Side-chain swaps in an antibody Fv modelled against a TfoX/Sxy family protein

The binder covered a largely helical surface of a TfoX/Sxy family protein from an Actinomycetes bacterium, where many acidic side chains lay among arginines, alanines and leucines. Every structure and binding outcome described here was computed, and none was measured.

Target sequence: MTDEPEAYRRLVEALLASDPAVSEAQMMGMPSLKLGSKMFGGLTGGHLVLRIGRGRAGELIESGRAKPFDPSGRDRPMKDWAMFPEPDDDWLALAEEAKGQTL

Starting Fv: VH: DVKLQESGGGLVQPGGSLKLSCAASGFSFSVDSMSWVRQTPEKRLEWVAYISGTGTVIYYPDTVKGRFTISRDNAKNTLYLQMNSLKEDTAMYYCARRPFSSGGSPGGEVWGAGTTVTVSS VL: DIQMTQSPSSLSASLGGKVTITCKASQDIHGYLAWYQHKPGKGPRLLIHYTSKLAPGIPSRFSGSGSGRDYSFSISNLEPEDIATYYCLQALPIRTFGGGTKLEIK

This is the structural model for those sequences.
């Protein structure tokens, strides 16, 4: 049985169905999403994380739509990523933005 | 207060063009996705365009793809819909901020009052 | 594009009663299904998203369920303010509405 939130599973199924270049992977035990060979998203602590670019990530975090992604826990957030703690219908559209940034 | 105001509707002949505008105020416009949604005279709702906050993600249904172009000017807080080759497009056109989303900004999902487009020979 | 078949196109029910509306998608939509209420002179109002999650401020007498291609929406304890047209929306990137259901209270 997976421990993944249902919203993450729904996101992954929708992405895999629509884009053959998207695949699932594991990165240091974290479920992750790749476009070709490049990671653009994943799940940590039940929260969606996306590589969405520094400008966009900063804007989303400043507005309160997202939180910093700090996988080390040492107050060193990855500036081109953002964390989305609440499942939202927008997760799919945000994942599409992250895919575009990864190209 | 969060407010959306559409303009640019009117009467147009088949094959003609119109450009709709939606002026936005009261929120950080560039953060949020925007859409155009129309209600036909038969009272059907149709999603006609989607654009992400940055403008980098855009979707159209087949019914308007190639004829309609959504765009935004984040410096002017304005959303646009360029409509070309008009045909069965008579409807009330609404702009909407983050429709179907329950995201946490004050006002949440917001719709304008709409602007009417009539395609008539 | 994904077609949404919504049934019925209209229905009539009594105050305090319960109604159920269904939508069937032309392909799996992975639970990306919302329900909207639309009244004349107002913009559409989100009731339910992610198949079953109530939007903020929406009373629990509204409910939704489903999976895959098949989805249902119910209103229990019907009140006069529930007179409206109801639409499903599949919320995958190319979004499409169902044809709508006009609800009348008799």
């Amino acid at each position: 049985m997976t421990d993944e939130p249902e919203a993450y599973r729904r996101l992954v199924e929708a992405l895999l169905a629509s884009d053959p270049a998207v695949s699932e992977a594991q990165m240091m035990g974290m479920p992750s999403l790749k476009l070709g060979s490049k990671m653009f998203g994943g799940l940590t602590g039940g929260h969606l994380v996306l590589r969405i670019g520094r400008g966009r990530a900063g804007e989303l975090i400043e507005s309160g739509r997202a939180k910093p992604f700090d996988p080390s826990g040492r107050d060193r957030p990855m500036k081109d990523w953002a964390m989305f703690p609440e499942p939202d219908d927008d997760w799919l559209a945000l994942a599409e933005e992250a895919k575009g940034q990864t190209l | 207060d969060v407010k959306l105001q559409e303009s640019g509707g009117g009467l147009v002949q088949p094959g003609g063009s119109l450009k709709l505008s939606c002026a936005a105020s009261g929120f950080s416009f560039s953060v949020d996705s925007m859409s155009w949604v129309r209600q036909t005279p038969e009272k059907r709702l149709e999603w006609v365009a989607y654009i992400s906050g940055t403008g980098t993600v855009i979707y159209y249904p087949d019914t308007v793809k190639g004829r309609f172009t959504i765009s935004r000017d984040n410096a002017k807080n304005t959303l646009y819909l360029q409509m070309n080759s008009l045909k069965e497009d008579t409807a009330m056109y609404y702009c909407a901020r983050r429709p179907f989303s329950s995201g946490g900004s004050p006002g949440g999902e917001v719709w304008g009052a709409g602007t009417t487009v009539t395609v008539s020979s | 594009d994904i077609q949404m078949t919504q049934s019925p196109s209209s229905l009539s029910a009594s105050l305090g009663g319960k109604v159920t509306i269904t939508c069937k998608a032309s392909q799996d939509i992975h639970g990306y299904l919302a329900w909207y209420q639309h009244k004349p002179g107002k913009g559409p109002r989100l009731l339910i998203h992610y198949t079953s999650k109530l939007a903020p401020g929406i009373p629990s007498r509204f409910s939704g369920s489903g999976s895959g291609r098949d989805y249902s929406f119910s209103i229990s304890n019907l009140e006069p303010e529930d007179i409206a047209t109801y639409y499903c929306l599949q919320a995958l990137p190319i979004r499409t509405f169902g044809g709508g259901t006009k609800l009348e209270i008799k």

HC and LC mark the binder's heavy and light chains, each numbered sequentially rather than by an antibody scheme. Each mutant was made from and compared with the working design, the best so far, which was initially the starting Fv.

With HC Thr54Ser, recognition of the target was predicted to continue essentially unaltered. Both residues at this CDR-H2 position rested against target Arg56, and serine added a hydrogen bond to target Glu97. The threonine methyl group seemed dispensable, but the new bond brought no evident benefit, and the swap was not kept.

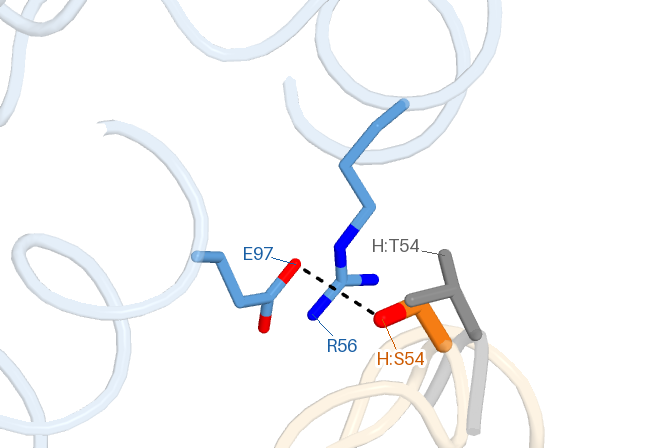
HC Thr54Ser beside target Arg56 and Glu97, with the old side chain gray, the new one orange and target residues blue. These views use one predicted model apiece and draw its polar contacts as dashes; the discussion ignores those that don't recur across predictions.

When HC Ser30Asn, Val31Lys and Asp32Tyr were made with LC Tyr50Ala, the Fv was predicted to bind far worse. In CDR-H1, the lysine gained a salt bridge to target Glu62, but the serine's hydrogen bond to target Glu59 and the aspartate's salt bridge to target Arg65 disappeared. In CDR-L2, alanine gave up most of the tyrosine's contacts. No single swap could be blamed.

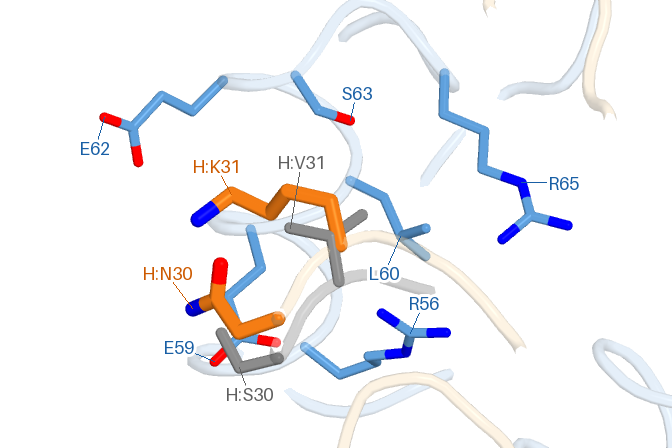
HC Val31Lys and Ser30Asn with target Arg56, Glu59, Glu62, Ser63 and Arg65.

The modelled complex carrying HC Asp32Asn, Tyr50Val and Arg98Lys with LC Leu92Phe held far less tightly than the working design. Originally, HC Asp32 paired with target Arg65 and HC Tyr50 lay against target Ala93, while the other two residues made only glancing contact. The mutant could not be placed reliably, so loss of the charge pair was only one possible cause.

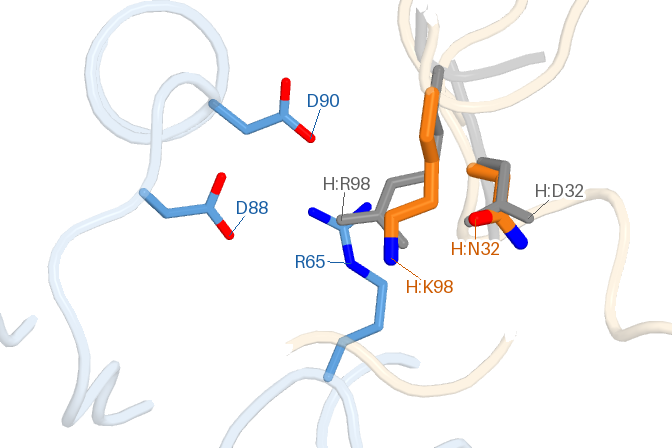
HC Arg98Lys and Asp32Asn with target Arg65, Asp88 and Asp90.

For HC Val31Thr, the computed verdict was weakened binding. This CDR-H1 residue still lay against target Glu59 and Ser63 and now reached Leu60, but its backbone hydrogen bond moved from target Arg56 to Arg65, and several LC contacts shifted. Since threonine resembles valine in shape, the result suggested a preference for a nonpolar side chain here.

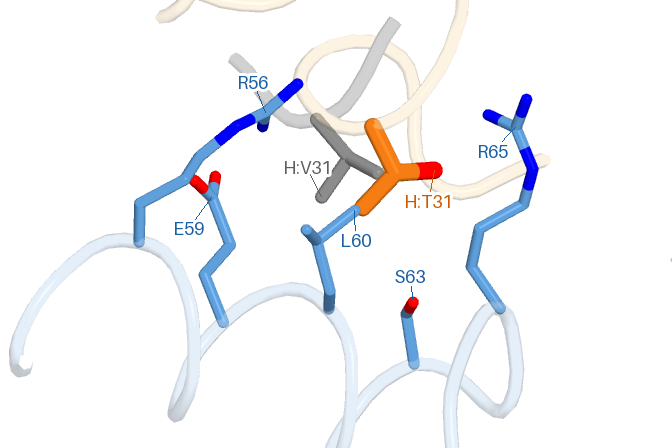
HC Val31Thr among target Arg56, Glu59, Leu60, Ser63 and Arg65.

With HC Val57Trp, predicted binding went down sharply. The CDR-H2 valine had fitted against target Glu96 and Glu97, whereas the mutant had no dependable bound arrangement. The indole was plausibly too large for a position so close to the helix.

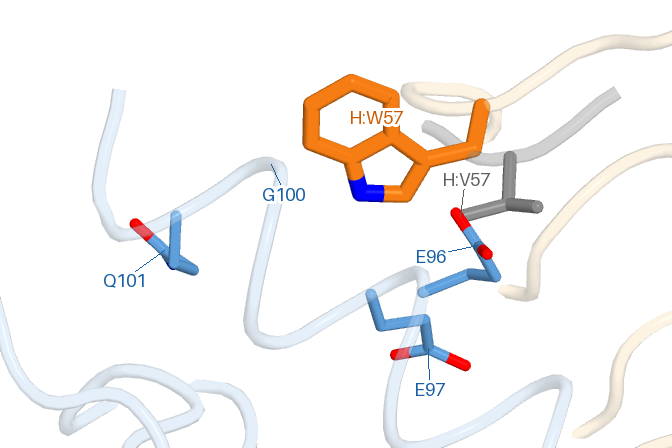
HC Val57Trp laid onto the earlier design's pose, near target Glu96, Glu97, Gly100 and Gln101.

For the mutant combining HC Thr54Ile, Gly104Ser and Gly108Met with LC His30Tyr, binding was expected to deteriorate. The isoleucine only grazed target Arg56, on which threonine had rested. In CDR-H3, the serine hydrogen-bonded to the backbone of target Gly64 and the methionine found no steady partner. The CDR-L1 tyrosine added target Arg10 and Ala17 to the histidine's contacts. The added contacts did not rescue the set, and individual effects could not be separated.

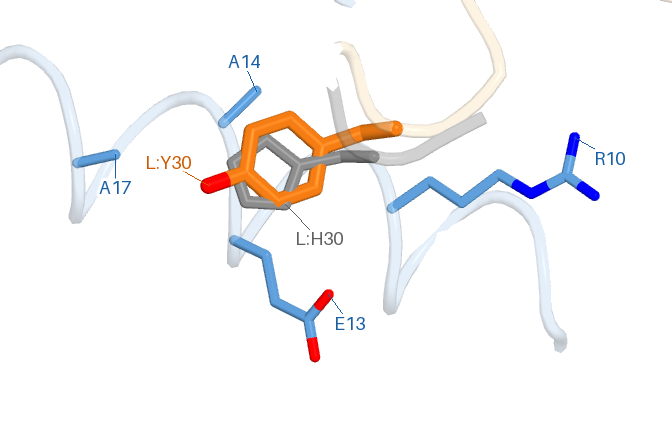
LC His30Tyr with target Arg10, Glu13, Ala14 and Ala17.

With HC Val57Arg, recognition of the target was predicted to deteriorate severely. Arginine might seem a natural partner for target Glu96 and Glu97, but no reliable complex emerged. Taken with the tryptophan result, this implied that the compact fit of valine mattered more than complementary charge.

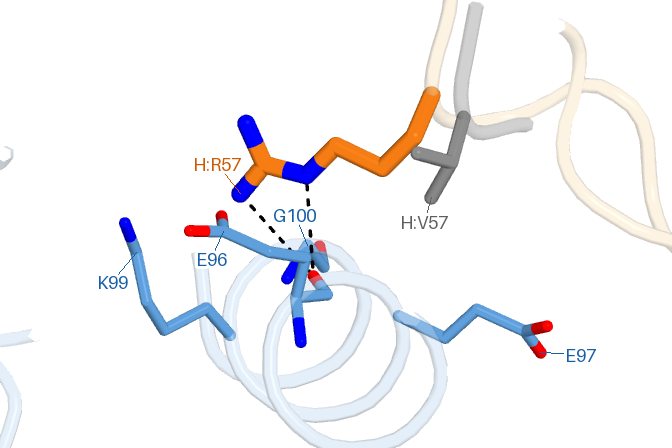
HC Val57Arg near target Glu96, Glu97, Lys99 and Gly100.

When LC Gly31Arg was made, the Fv was expected to bind far worse. The CDR-L1 glycine had just brushed target Arg10, and the mutant's placement was uncertain. A long cationic side chain could have crowded or repelled that arginine, or disturbed a loop shape that depended on glycine.

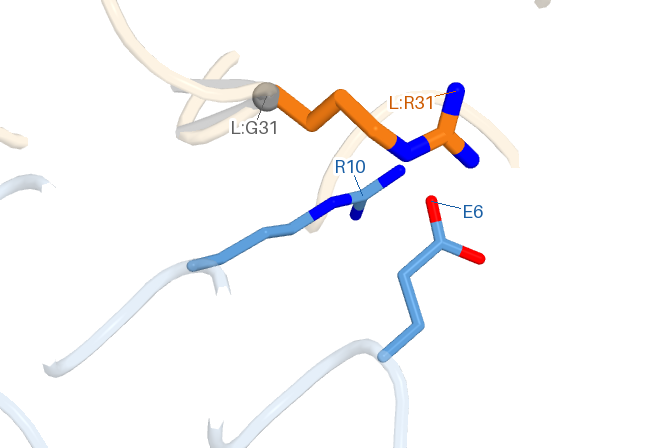
LC Gly31Arg laid onto the earlier design's pose, near target Glu6 and Arg10.

The modelled complex with LC Tyr50Ile held about as tightly as the working design. Tyrosine had contacted target Arg10, Pro87, Asp88 and Asp89, with hydrogen bonds to Arg10 and Asp88, whereas isoleucine kept only the packing against Arg10. The contacts did not explain why so much could be lost at so little cost. Tyrosine was retained.

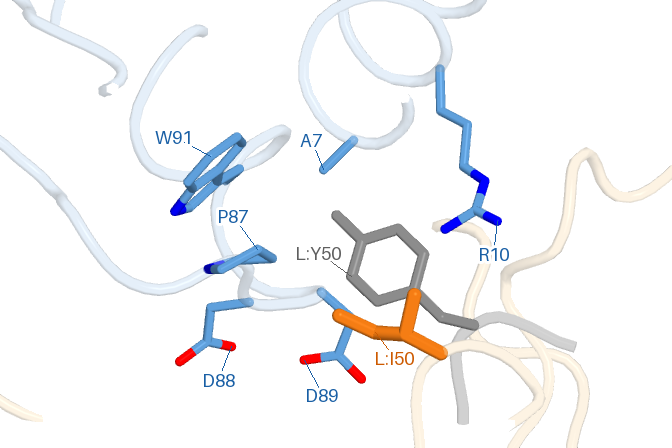
LC Tyr50Ile with target Arg10, Pro87, Asp88 and Asp89.

For LC His30Tyr alone, the computed verdict was improved binding, and this mutant became the working design. Tyrosine preserved the histidine's contacts with target Glu13 and Ala14 and reached Ala17, a helical turn further along. The larger ring presumably covered these small side chains more fully. The earlier setback involving this swap therefore seemed to stem from the HC swaps that accompanied it.

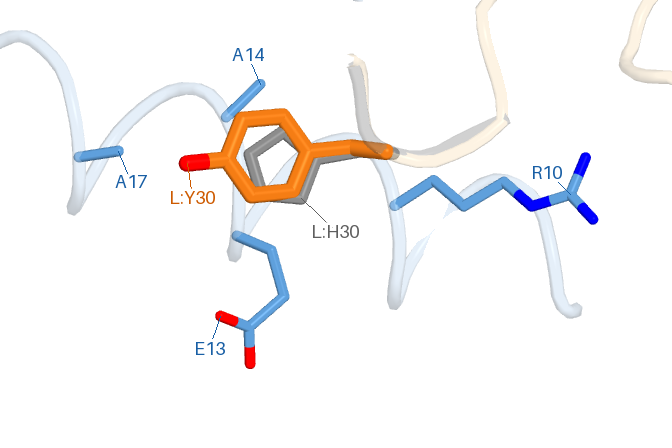
LC His30Tyr beside target Arg10, Glu13, Ala14 and Ala17.

With HC Phe100Leu, predicted binding went up, and the swap was carried forward. In CDR-H3, phenylalanine had lain against target Asp88 and Asp90, whereas leucine met target Leu94. Neighbouring HC Ser101 gained a backbone hydrogen bond to target Asp90, although HC Tyr50 and LC Tyr50 each gave up some contact. Pairing two aliphatic side chains probably suited this site better than holding an aromatic ring against carboxylates.

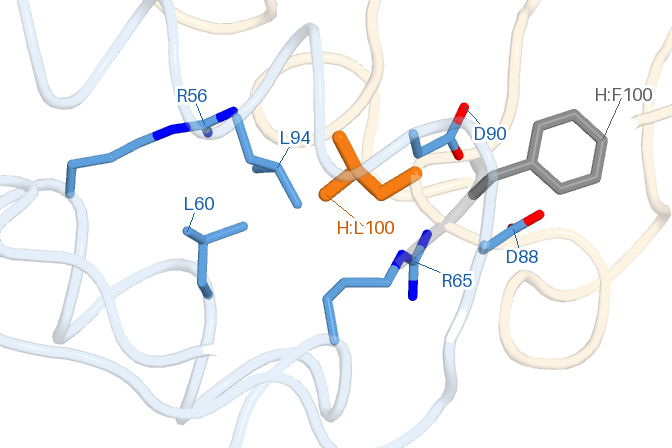
HC Phe100Leu with target Asp88, Asp90 and Leu94.

For the HC Leu100Asn mutant, binding was expected to deteriorate greatly. Asparagine left target Leu94 for Asp89, the bond from HC Ser101 to target Asp90 vanished, and HC Arg98 replaced HC Arg97 near the like-charged target Arg65. A polar amide of similar size apparently could not replace the hydrophobic anchor, and leucine stayed.

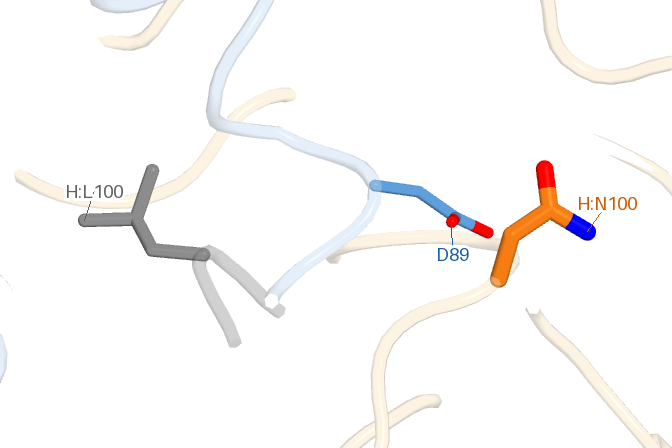
HC Leu100Asn near target Asp89, with the old binder laid onto the new pose.

With HC Ser102Thr, recognition was predicted to continue much as before. The CDR-H3 serine had only skimmed target Asp88 and Asp90, and threonine added equally marginal contacts with target Arg65 and Glu86. The extra methyl group seemed to find nothing substantial to rest on, and the swap was not adopted.

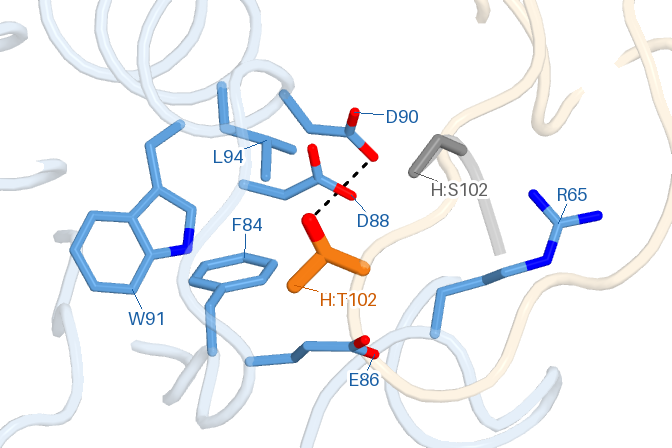
HC Ser102Thr near target Arg65, Glu86, Asp88 and Asp90, with the old binder laid onto the new pose.

The modelled complex carrying HC Val31Ile, Thr54Ser and Gly103Leu with LC Ala91Glu held more tightly, and all four swaps entered the working design. Isoleucine kept the backbone hydrogen bond to target Arg56 and exchanged packing against target Arg65 for Leu60. Serine left target Arg56 and hydrogen-bonded to Glu97. In CDR-H3, leucine settled against target Arg65 and Phe84, where glycine had made no lasting contact. The CDR-L3 glutamate, replacing an alanine with no steady partner, brought a like charge near target Asp89. The new nonpolar contacts may have outweighed that repulsion, but the gain could be credited only to the set, whose serine had been neutral alone in the starting Fv.

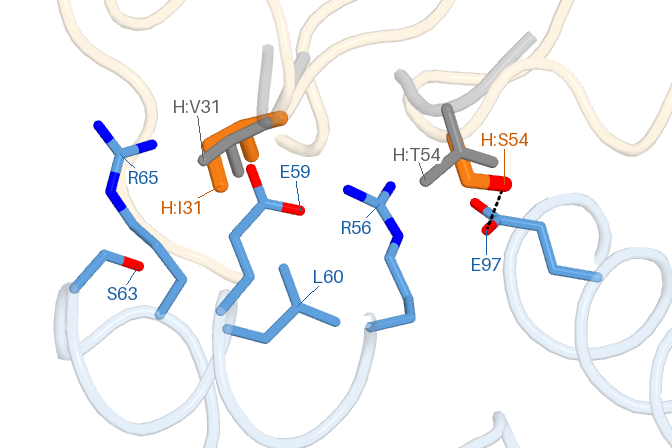
HC Val31Ile and Thr54Ser with target Arg56, Glu59, Leu60, Arg65 and Glu97.

For HC Gly108Lys, the computed verdict was essentially unchanged binding. Neither residue at this CDR-H3 position engaged the target consistently. Elsewhere, HC Val57 lost contact with target Glu96 and HC Ser105 lost its hydrogen bond to target Arg65, without evident cost. Glycine was kept.

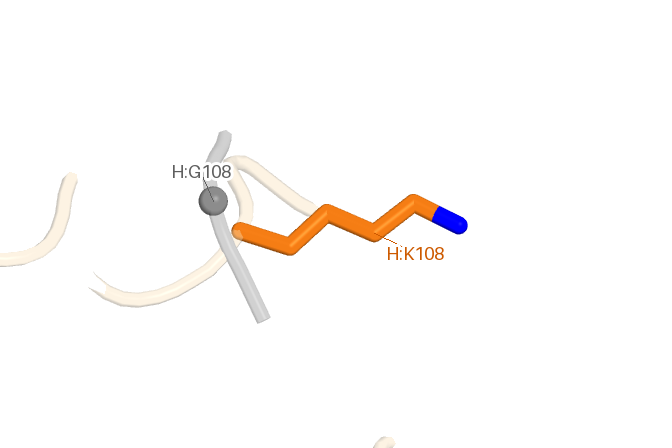
HC Gly108Lys, with no target residue close enough to be drawn.

With HC Leu103Pro, predicted binding went down. Proline gave up the leucine's packing against target Arg65 and Phe84 and only brushed target Gly64, Arg65 and Glu86. Hydrogen bonds from HC Ser54 to target Glu97 and from HC Ser101 to target Asp88 also disappeared. This supported a role for the leucine side chain, although proline may also have distorted the loop.

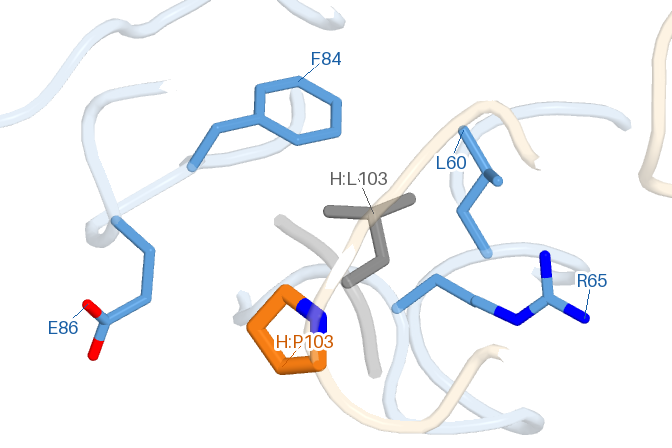
HC Leu103Pro with target Leu60, Arg65, Phe84 and Glu86.

The best design overall carried HC Val31Ile, Thr54Ser, Phe100Leu and Gly103Leu with LC His30Tyr and Ala91Glu. It was predicted to bind far better than the starting Fv, and its interface was modelled with confidence.

Final Fv: VH: DVKLQESGGGLVQPGGSLKLSCAASGFSFSIDSMSWVRQTPEKRLEWVAYISGSGTVIYYPDTVKGRFTISRDNAKNTLYLQMNSLKEDTAMYYCARRPLSSLGSPGGEVWGAGTTVTVSS VL: DIQMTQSPSSLSASLGGKVTITCKASQDIYGYLAWYQHKPGKGPRLLIHYTSKLAPGIPSRFSGSGSGRDYSFSISNLEPEDIATYYCLQELPIRTFGGGTKLEIK

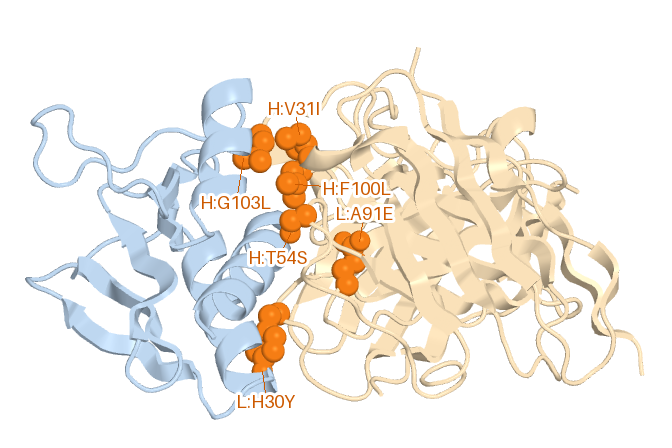
The whole final complex, with the target pale blue, the binder pale orange and side chains that differ from the start as orange spheres.

Despite the acidity of this surface, the predictions favored covering its nonpolar patches. The clearest preferences were leucine at HC 100 against target Leu94 and tyrosine at LC 30 across target Glu13, Ala14 and Ala17. With less direct support, they favored leucine at HC 103 against target Arg65 and Phe84, a branched nonpolar residue at HC 31 near target Glu59 and Leu60, and a compact valine at HC 57. Around these, HC serines hydrogen-bonded to target Glu59, Asp88, Asp90 and Glu97, and LC Tyr32, His49 and Tyr50 gathered at target Asp89, though most were not tested singly. Serine or threonine served alike at HC 54 and 102, as did tyrosine or isoleucine at LC 50. The predictions disfavored polar replacements at HC 31 and 100, bulk at HC 57, proline at HC 103 and arginine at LC 31, and no mutant that added positive charge improved modelled binding.